A protein surface that mixes charged and nonpolar groups poses a chemical problem: a binder must displace water from it while compensating the polar groups it buries. The surface here belonged to the molybdopterin synthase catalytic subunit from an unclassified Candidatus Omnitrophota bacterium, and its partner was a 92-residue helical minibinder.

Target sequence: MYLTDQPISASDFLSRQPDESCGAVASFIGVVRSHEEECRVKGLYYDSYSSMAEKAIRSIIDEVKGRYEAHEIRVLHRVGWLEVGEVAVAITVTAPHRNEAFAAVRAVVDQIKERVPIWKKEVYADGTSEWMRCDDPAELIHEARRH

Starting binder: RRDLDELMSEEQREELRRLQRRLGFSRREIRVFAYFLINDILNGASREDVVDEAIEYMNIVKKKEVPKAREFAKEMYELAKELAEKERARRQ

Predicted starting complex, target first:
């Protein structure tokens, strides 16, 4: 199970003890942040088609474990309402060495953003809101993606 | 894991773009659609199950029943099947 409508505890997620064959643990904690613009973000609402999202996350985990030789990958993504400062996603990877751990955690984050049917709606302090239909400025960036 | 752009030929990219325009989907919406169907096929889902899930995805994204949804779903399935076959061959 990779989705929850309950608050995610970053400390519980980070307190993982790896298998004795693993010398590295890498984690990513995605947190809702506020912008400094005139219309401050009050919070986010994440919506998903949960069975499709669960299948997609499972596929990502399996692919990344095989490609990067990661030992264990845990993923938990929040759905429903989040306020600024709350954890939206937590990912932990255990691996024999640091290179595998870093590469795997980065790959999971990137693949979730690209492949998982989770949509976010930003809600602003003035009460307006906007669904993030395109979380991908790539049509402006994909010609320059080699850096 | 291979990027979707690396998996597709130019002809397949144009077909996906055509489907995107006909469906009125954002770039992310059509790419998530393709990834989802490819993964279902790779995991052994039947054609009919994949087509049914494709219809469901389209209805969720558009927030209503999509006209000619089954026709679109079959077109997406055929493209996703081609891409799944490419990915399966590369894994061997």
């Amino acid at each position: 199970m990779y989705l929850t409508d309950q608050p995610i505890s970053a400390s519980d997620f980070l307190s993982r003890q790896p298998d004795e064959s693993c010398g590295a643990v890498a984690s990513f904690i995605g947190v809702v942040r506020s912008h400094e613009e005139e219309c401050r973000v009050k919070g986010l609402y994440y919506d998903s088609y949960s069975s499709m999202a669960e299948k997609a996350i499972r596929s990502i985990i399996d692919e990344v474990k095989g490609r990067y030789e990661a030992h264990e990958i845990r993923v938990l993504h929040r759905v429903g309402w989040l306020e600024v400062g709350e954890v939206a996603v937590a990912i932990t990877v255990t691996a024999p060495h640091r290179n595998e751990a870093f590469a795997a955690v980065r790959a999971v984050v990137d693949q979730i953003k690209e492949r998982v049917p989770i949509w976010k709606k930003e809600v602003y302090a003035d009460g307006t809101s906007e669904w993030m239909r395109c979380d991908d400025p790539a049509e402006l960036i994909h010609e320059a993606r080699r850096h | 894991r291979r990027d979707l752009d690396e998996l597709m030929s130019e002809e397949q990219r144009e077909e996906l773009r055509r489907l995107q325009r006909r469906l009125g989907f954002s770039r992310r919406e059509i790419r998530v659609f393709a990834y989802f169907l490819i993964n279902d096929i790779l995991n052994g889902a039947s054609r009919e199950d994949v087509v049914d899930e494709a219809i469901e995805y389209m209805n969720i994204v558009k927030k209503k029943e999509v006209p000619k949804a089954r026709e679109f779903a079959k077109e997406m399935y055929e493209l996703a099947k081609e891409l799944a076959e490419k990915e399966r061959a590369r894994r061997q």

All structures and binding effects described here came from computation, not measurement. Each trial made replacements in the best binder so far, called the template, and was judged against it.

Trial 1 combined R2L and E29D. Binder R2, in the N-terminal loop, had no lasting contact, while E29 in helix 2 formed a salt bridge with target R133. The variant was predicted to perform better and became the template. In a shifted pose, L2 packed against target R115 and made a backbone hydrogen bond to target E63, while D29 hydrogen-bonded to target W119. Either replacement could have supplied the gain.

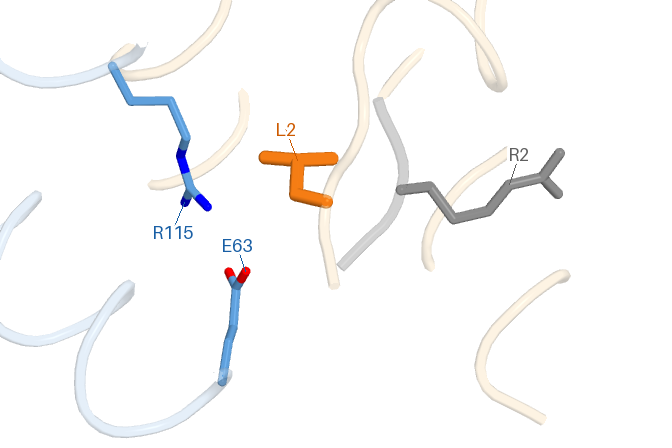
R2L beside target E63 and R115, with the old binder overlaid on the new pose (old side chain gray, new orange, target residues blue). In every panel, a dashed line is a polar contact in that particular model; the text follows the consensus of the predictions, so the two can differ.

Trial 2 introduced D40Y, E53I and E56D. Binder D40 and E53 both paired with target K55, E53 also lay against target M52, and E56 packed against and hydrogen-bonded to target Y49. The modelled variant seemed to bind far less strongly than the template. It had no reliable pose, although removing the carboxylates around K55 was a plausible cost.

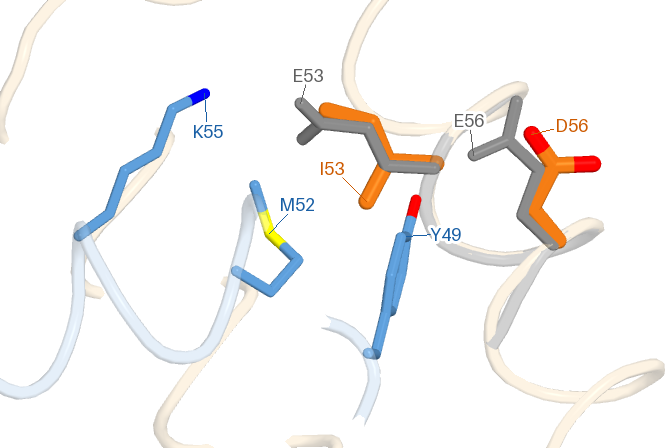
E53I and E56D, overlaid on the earlier pose, with target Y49, M52 and K55.

Trial 3 joined E56D to the loop replacements F25D and S26T. Binder E56 engaged target Y49, F25 had no regular partner, and S26 grazed target E139. The predicted verdict was a large loss, again without a trustworthy pose. Suspicion fell on E56D, shared with trial 2, but it was never tested alone.

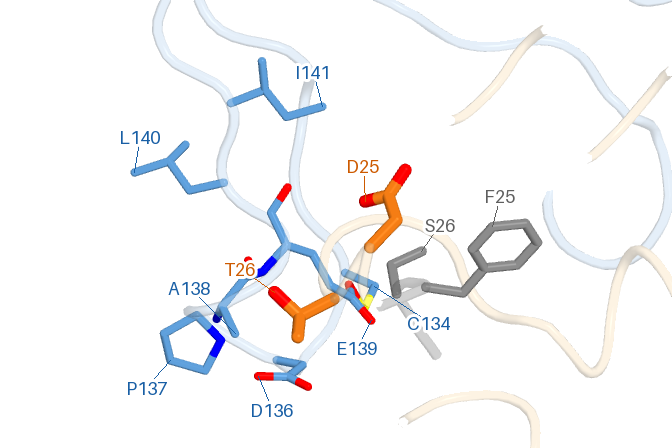
F25D and S26T, overlaid on the earlier pose, near target C134, D136 and E139.

Trial 4 made I60T in helix 3, where isoleucine rested on target Y49 and W119. The prediction classed it as affinity-reducing. Threonine kept W119 but lost Y49, although binder R28 gained contact with target C134. These aromatic rings probably preferred the larger, wholly nonpolar side chain.

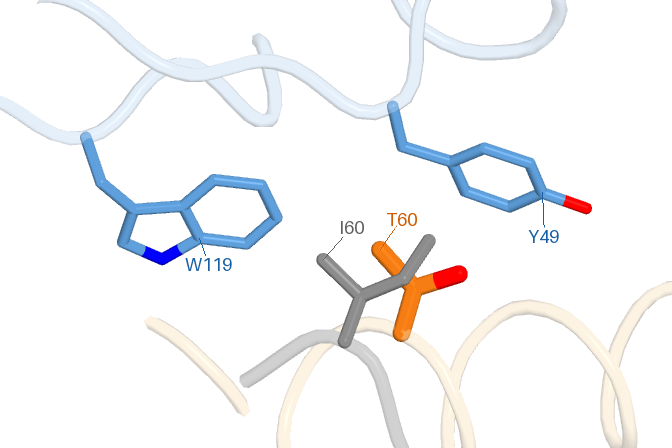
I60T with target Y49 and W119.

Trial 5 made R1L at the N-terminus, where arginine lay against target Q111. The complex was expected to form far more readily, and R1L was carried forward. Leucine packed against target E63 and V64 as well as Q111. It probably suited a patch built from valine and the carbon stems of polar side chains.

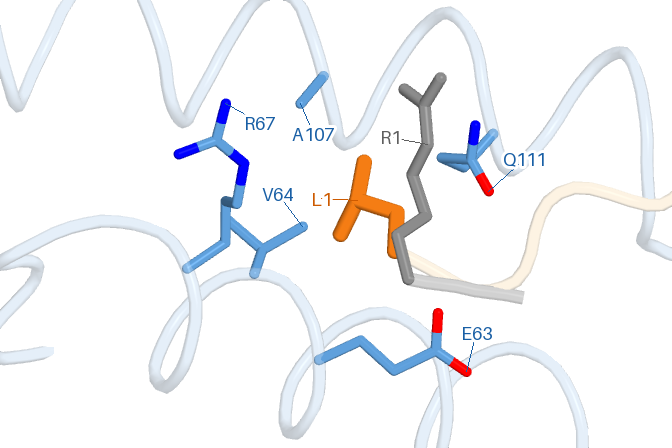
R1L among target E63, V64, R67, A107 and Q111.

Trial 6 combined R27L, F36Y and E53Y. Binder R27 brushed target D135, F36 covered target M52, and E53 paired with target K55. The variant was predicted to perform far worse than the template. L27 reached target E139 and Y36 kept M52, but Y53 only skimmed M52 and K55. Binder Y57 and V61 also left target W119, so both lost charge pairing and lost packing may have contributed.

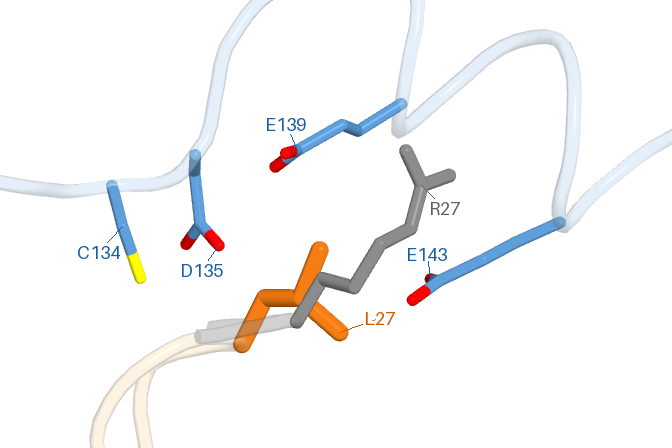
R27L near target C134, D135, E139 and E143.

Trial 7 introduced L2I, R27K and E78R. Binder L2 engaged target E63 and R115, R27 grazed target D135, and E78 had no stable partner. The modelled variant seemed to bind less strongly than the template. I2 kept the backbone bond but packed against E63 instead of R115, while K27 and R78 made no lasting contacts. Binder Y57 lost target W119 and binder R91 lost its salt bridge to E63, suggesting a cost spread across the interface.

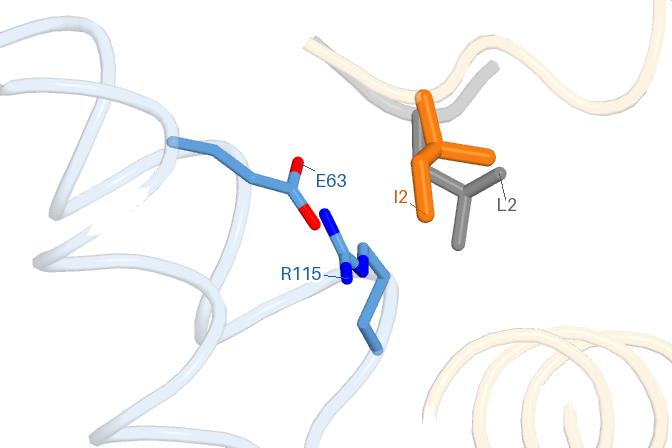
L2I with target E63 and R115.

Trial 8 combined S26K, V32I and Y35R. Binder S26 brushed target R133, V32 sat on target R115 and P117, and Y35 lay across target E114 and R115. The computed verdict was a large loss. K26 reached target M132 and I32 kept valine's partners, but R35 put positive charge beside R115. Repulsion may have driven the accompanying shift in pose, in which binder L1 and L2 lost contacts.

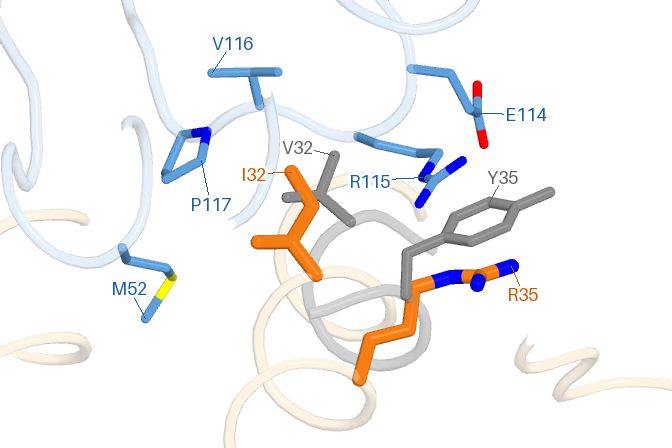
V32I and Y35R with target M52 and E114 through P117.

Trial 9 made E56A, shortening a side chain that leaned on target Y49. It was classed as neutral for predicted affinity, and the template stood. Alanine still touched Y49, so the carboxylate appeared dispensable. Any harm from the earlier E56D was therefore unlikely to reflect shortening alone.

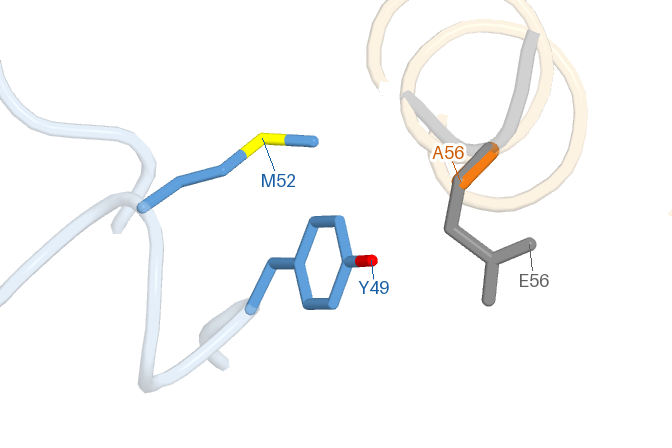
E56A beside target Y49 and M52.

Trial 10 introduced L2Q, V32Y and N43T. Binder L2 engaged target E63 and R115, V32 sat on target R115 and P117, and N43 grazed target S59. The complex was expected to form far less readily. Y32 spread over more of the target and hydrogen-bonded to its V116 backbone, but Q2 and T43 had no lasting partners. Binder L1 abandoned its own patch to assume the contacts of L2, a loss that may have outweighed the additions.

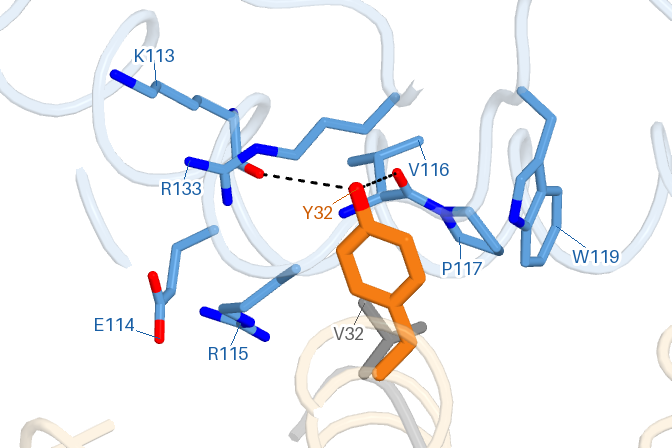
V32Y with target K113 through P117, W119 and R133.

Trial 11 combined L1H, L2V and F36M. Binder L1 covered target E63, V64 and Q111, L2 engaged target E63 and R115, and F36 touched target M52. The variant was predicted to perform worse than the template. M36 added target Y49, but H1 retained only E63, V2 kept only its backbone bond, and binder Y57 left M52. Reduced N-terminal packing was a likely contributor.

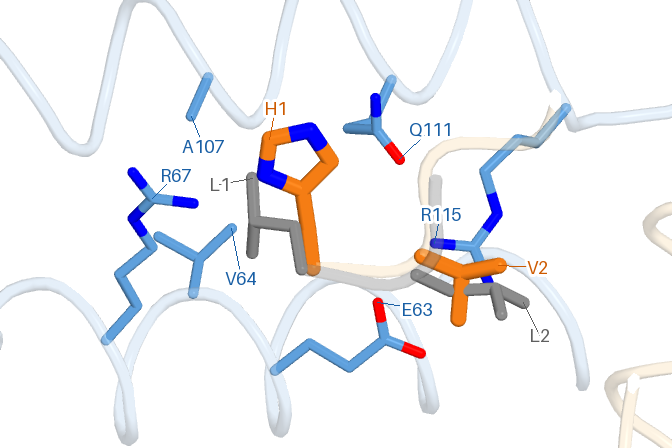
L1H and L2V near target E63, V64, Q111 and R115.

Trial 12 paired L2A with Y35F. Binder L2 held target E63 and R115, and Y35 lay across target E114 and R115. The modelled variant seemed to bind far less strongly than the template. F35 preserved the ring's contacts, whereas A2 disengaged and binder L1 moved as in trial 10. This repetition implicated the loss of L2, without isolating it.

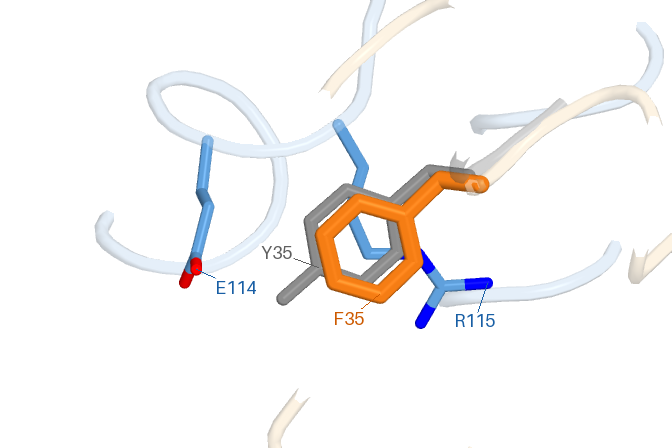
Y35F against target E114 and R115.

Trial 13 made N39D and E71D. Binder N39 lightly touched target S59, E63 and R115, while E71 in helix 4 had no regular partner. The computed verdict was neutral, and neither replacement was kept. D71 stayed unengaged, and D39 formed a salt bridge with R115 but lay near the negative E63. Attraction and repulsion may have cancelled.

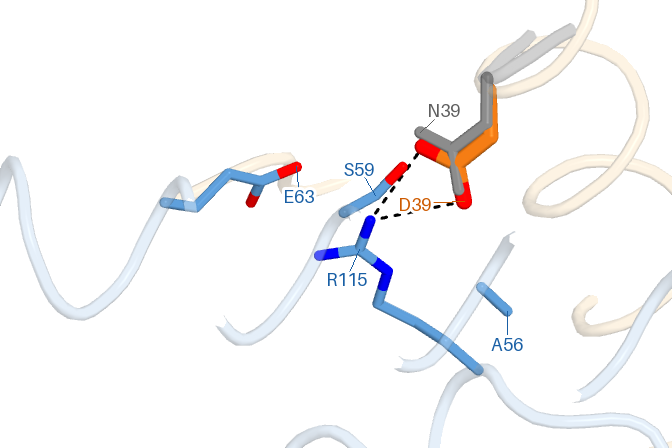
N39D among target A56, S59, E63 and R115.

Trial 14 combined R27N, V32G and F36W. Binder R27 brushed target D135, V32 sat on target R115 and P117, and F36 covered target M52. The prediction classed the variant as strongly affinity-reducing. N27 hydrogen-bonded to target E143 and W36 added target K55, but glycine surrendered valine's packing, and binder R28 lost its bond to target V116. Glycine may have both left a gap and loosened helix 2.

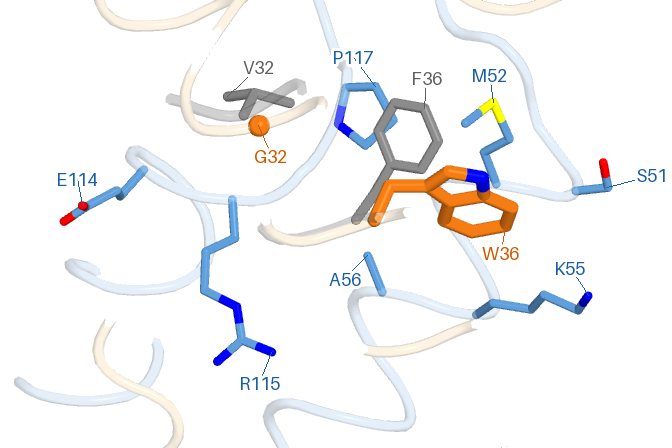
V32G and F36W with target M52, K55, E114, R115 and P117.

Trial 15 introduced S9D, F36N and A89R. Of the old residues, only F36 had a lasting contact, with target M52. The complex was expected to form far more readily, and all three replacements entered the template. N36 kept M52 and hydrogen-bonded to the backbone of target R115, while binder D40 paired with target K55 and binder E53 reached target Y49. The small amide probably satisfied a backbone group that phenylalanine could not, although indirect help from the unengaged D9 and R89 remained possible.

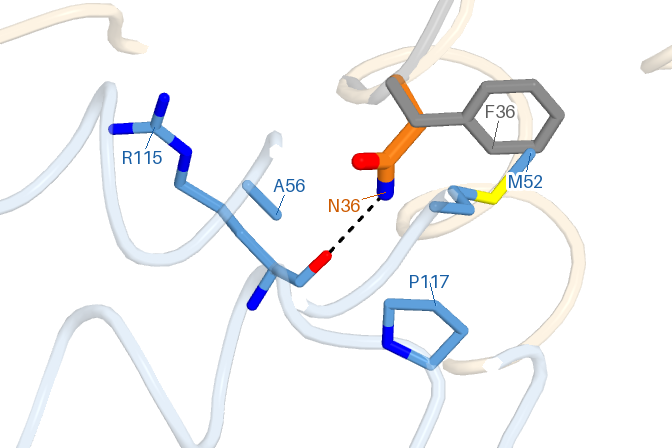
F36N with target M52, A56, R115 and P117.

Trial 16 made R28K in helix 2. Arginine hydrogen-bonded to the target backbone at K113, V116 and I118 and rested on target C134. The variant was predicted to perform on par with the template, which was retained. Lysine merely grazed K113, so the contacts did not explain this tolerance.

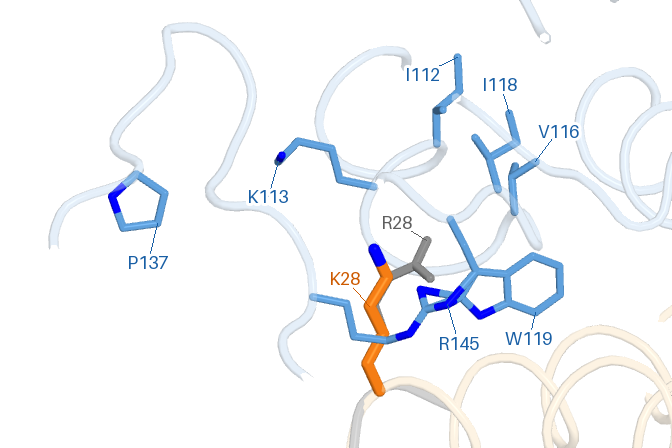
R28K near target K113, V116, I118 and W119.

Trial 17 combined D29S, K63R and E75Q. Binder D29 bonded to target W119 and R133, binder K63 lay on target W131, and E75 had no stable partner. The modelled variant seemed to bind about as strongly as the template and was not adopted. S29 hydrogen-bonded to target W119 and D136, R63 formed salt bridges with target D47 and E139, and Q75 stayed free. Repulsion between R63 and target K121, together with lost contacts including that of binder I60 with W119, may have offset the new bonds.

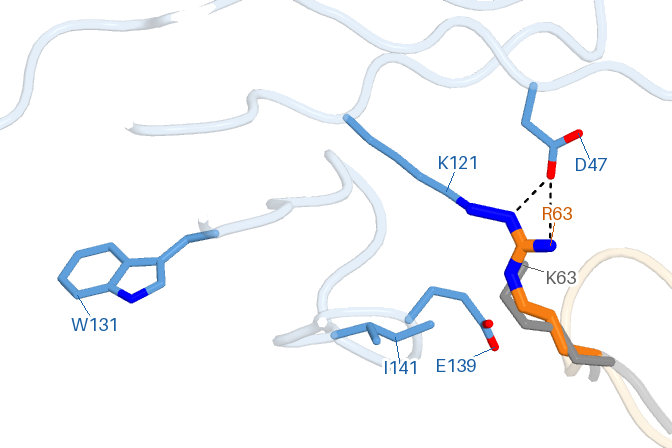
K63R among target D47, K121, W131, E139 and I141.

The best design overall was thus that of trial 15. It carried R1L, R2L, S9D, E29D, F36N and A89R, had a confidently modelled interface, and was predicted to bind far better than the starting binder.

Final binder: LLDLDELMDEEQREELRRLQRRLGFSRRDIRVFAYNLINDILNGASREDVVDEAIEYMNIVKKKEVPKAREFAKEMYELAKELAEKERRRRQ

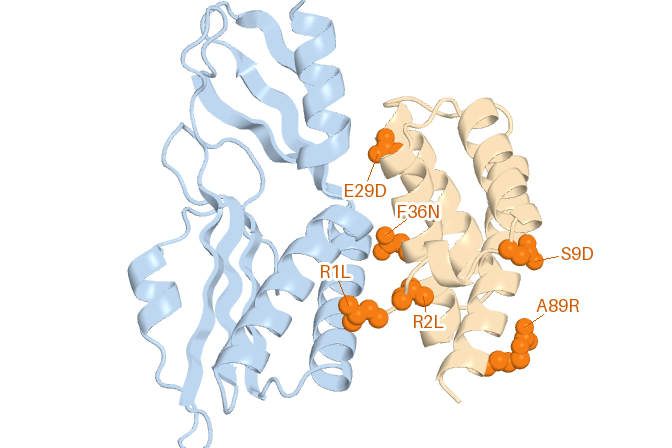
The final complex, with the target pale blue, the binder pale orange, and side chains that differ from the start as orange spheres.

For this target, the predictions favored leucines at binder positions 1 and 2, the first against target E63, V64 and Q111 and the second against target R115. In helix 2, the favored design used a compact nonpolar V32 and an aromatic Y35 over target E114, R115 and P117, and a small hydrogen-bonding N36 beside target M52. Acidic D40 and E53 met target K55, while hydrophobic Y57, I60 and V61 covered the patch around target Y49 and W119. Of these preferences, only those at positions 1 and 60 rested on single replacements. Binder position 28 tolerated lysine, and position 56 alanine.

The predictions disfavored variants that gave up either N-terminal leucine, placed positive charge at position 35, removed the acid at 53, put glycine or tyrosine at 32, or made position 60 smaller and more polar. New salt bridges brought no evident predicted benefit when they also placed like charges together.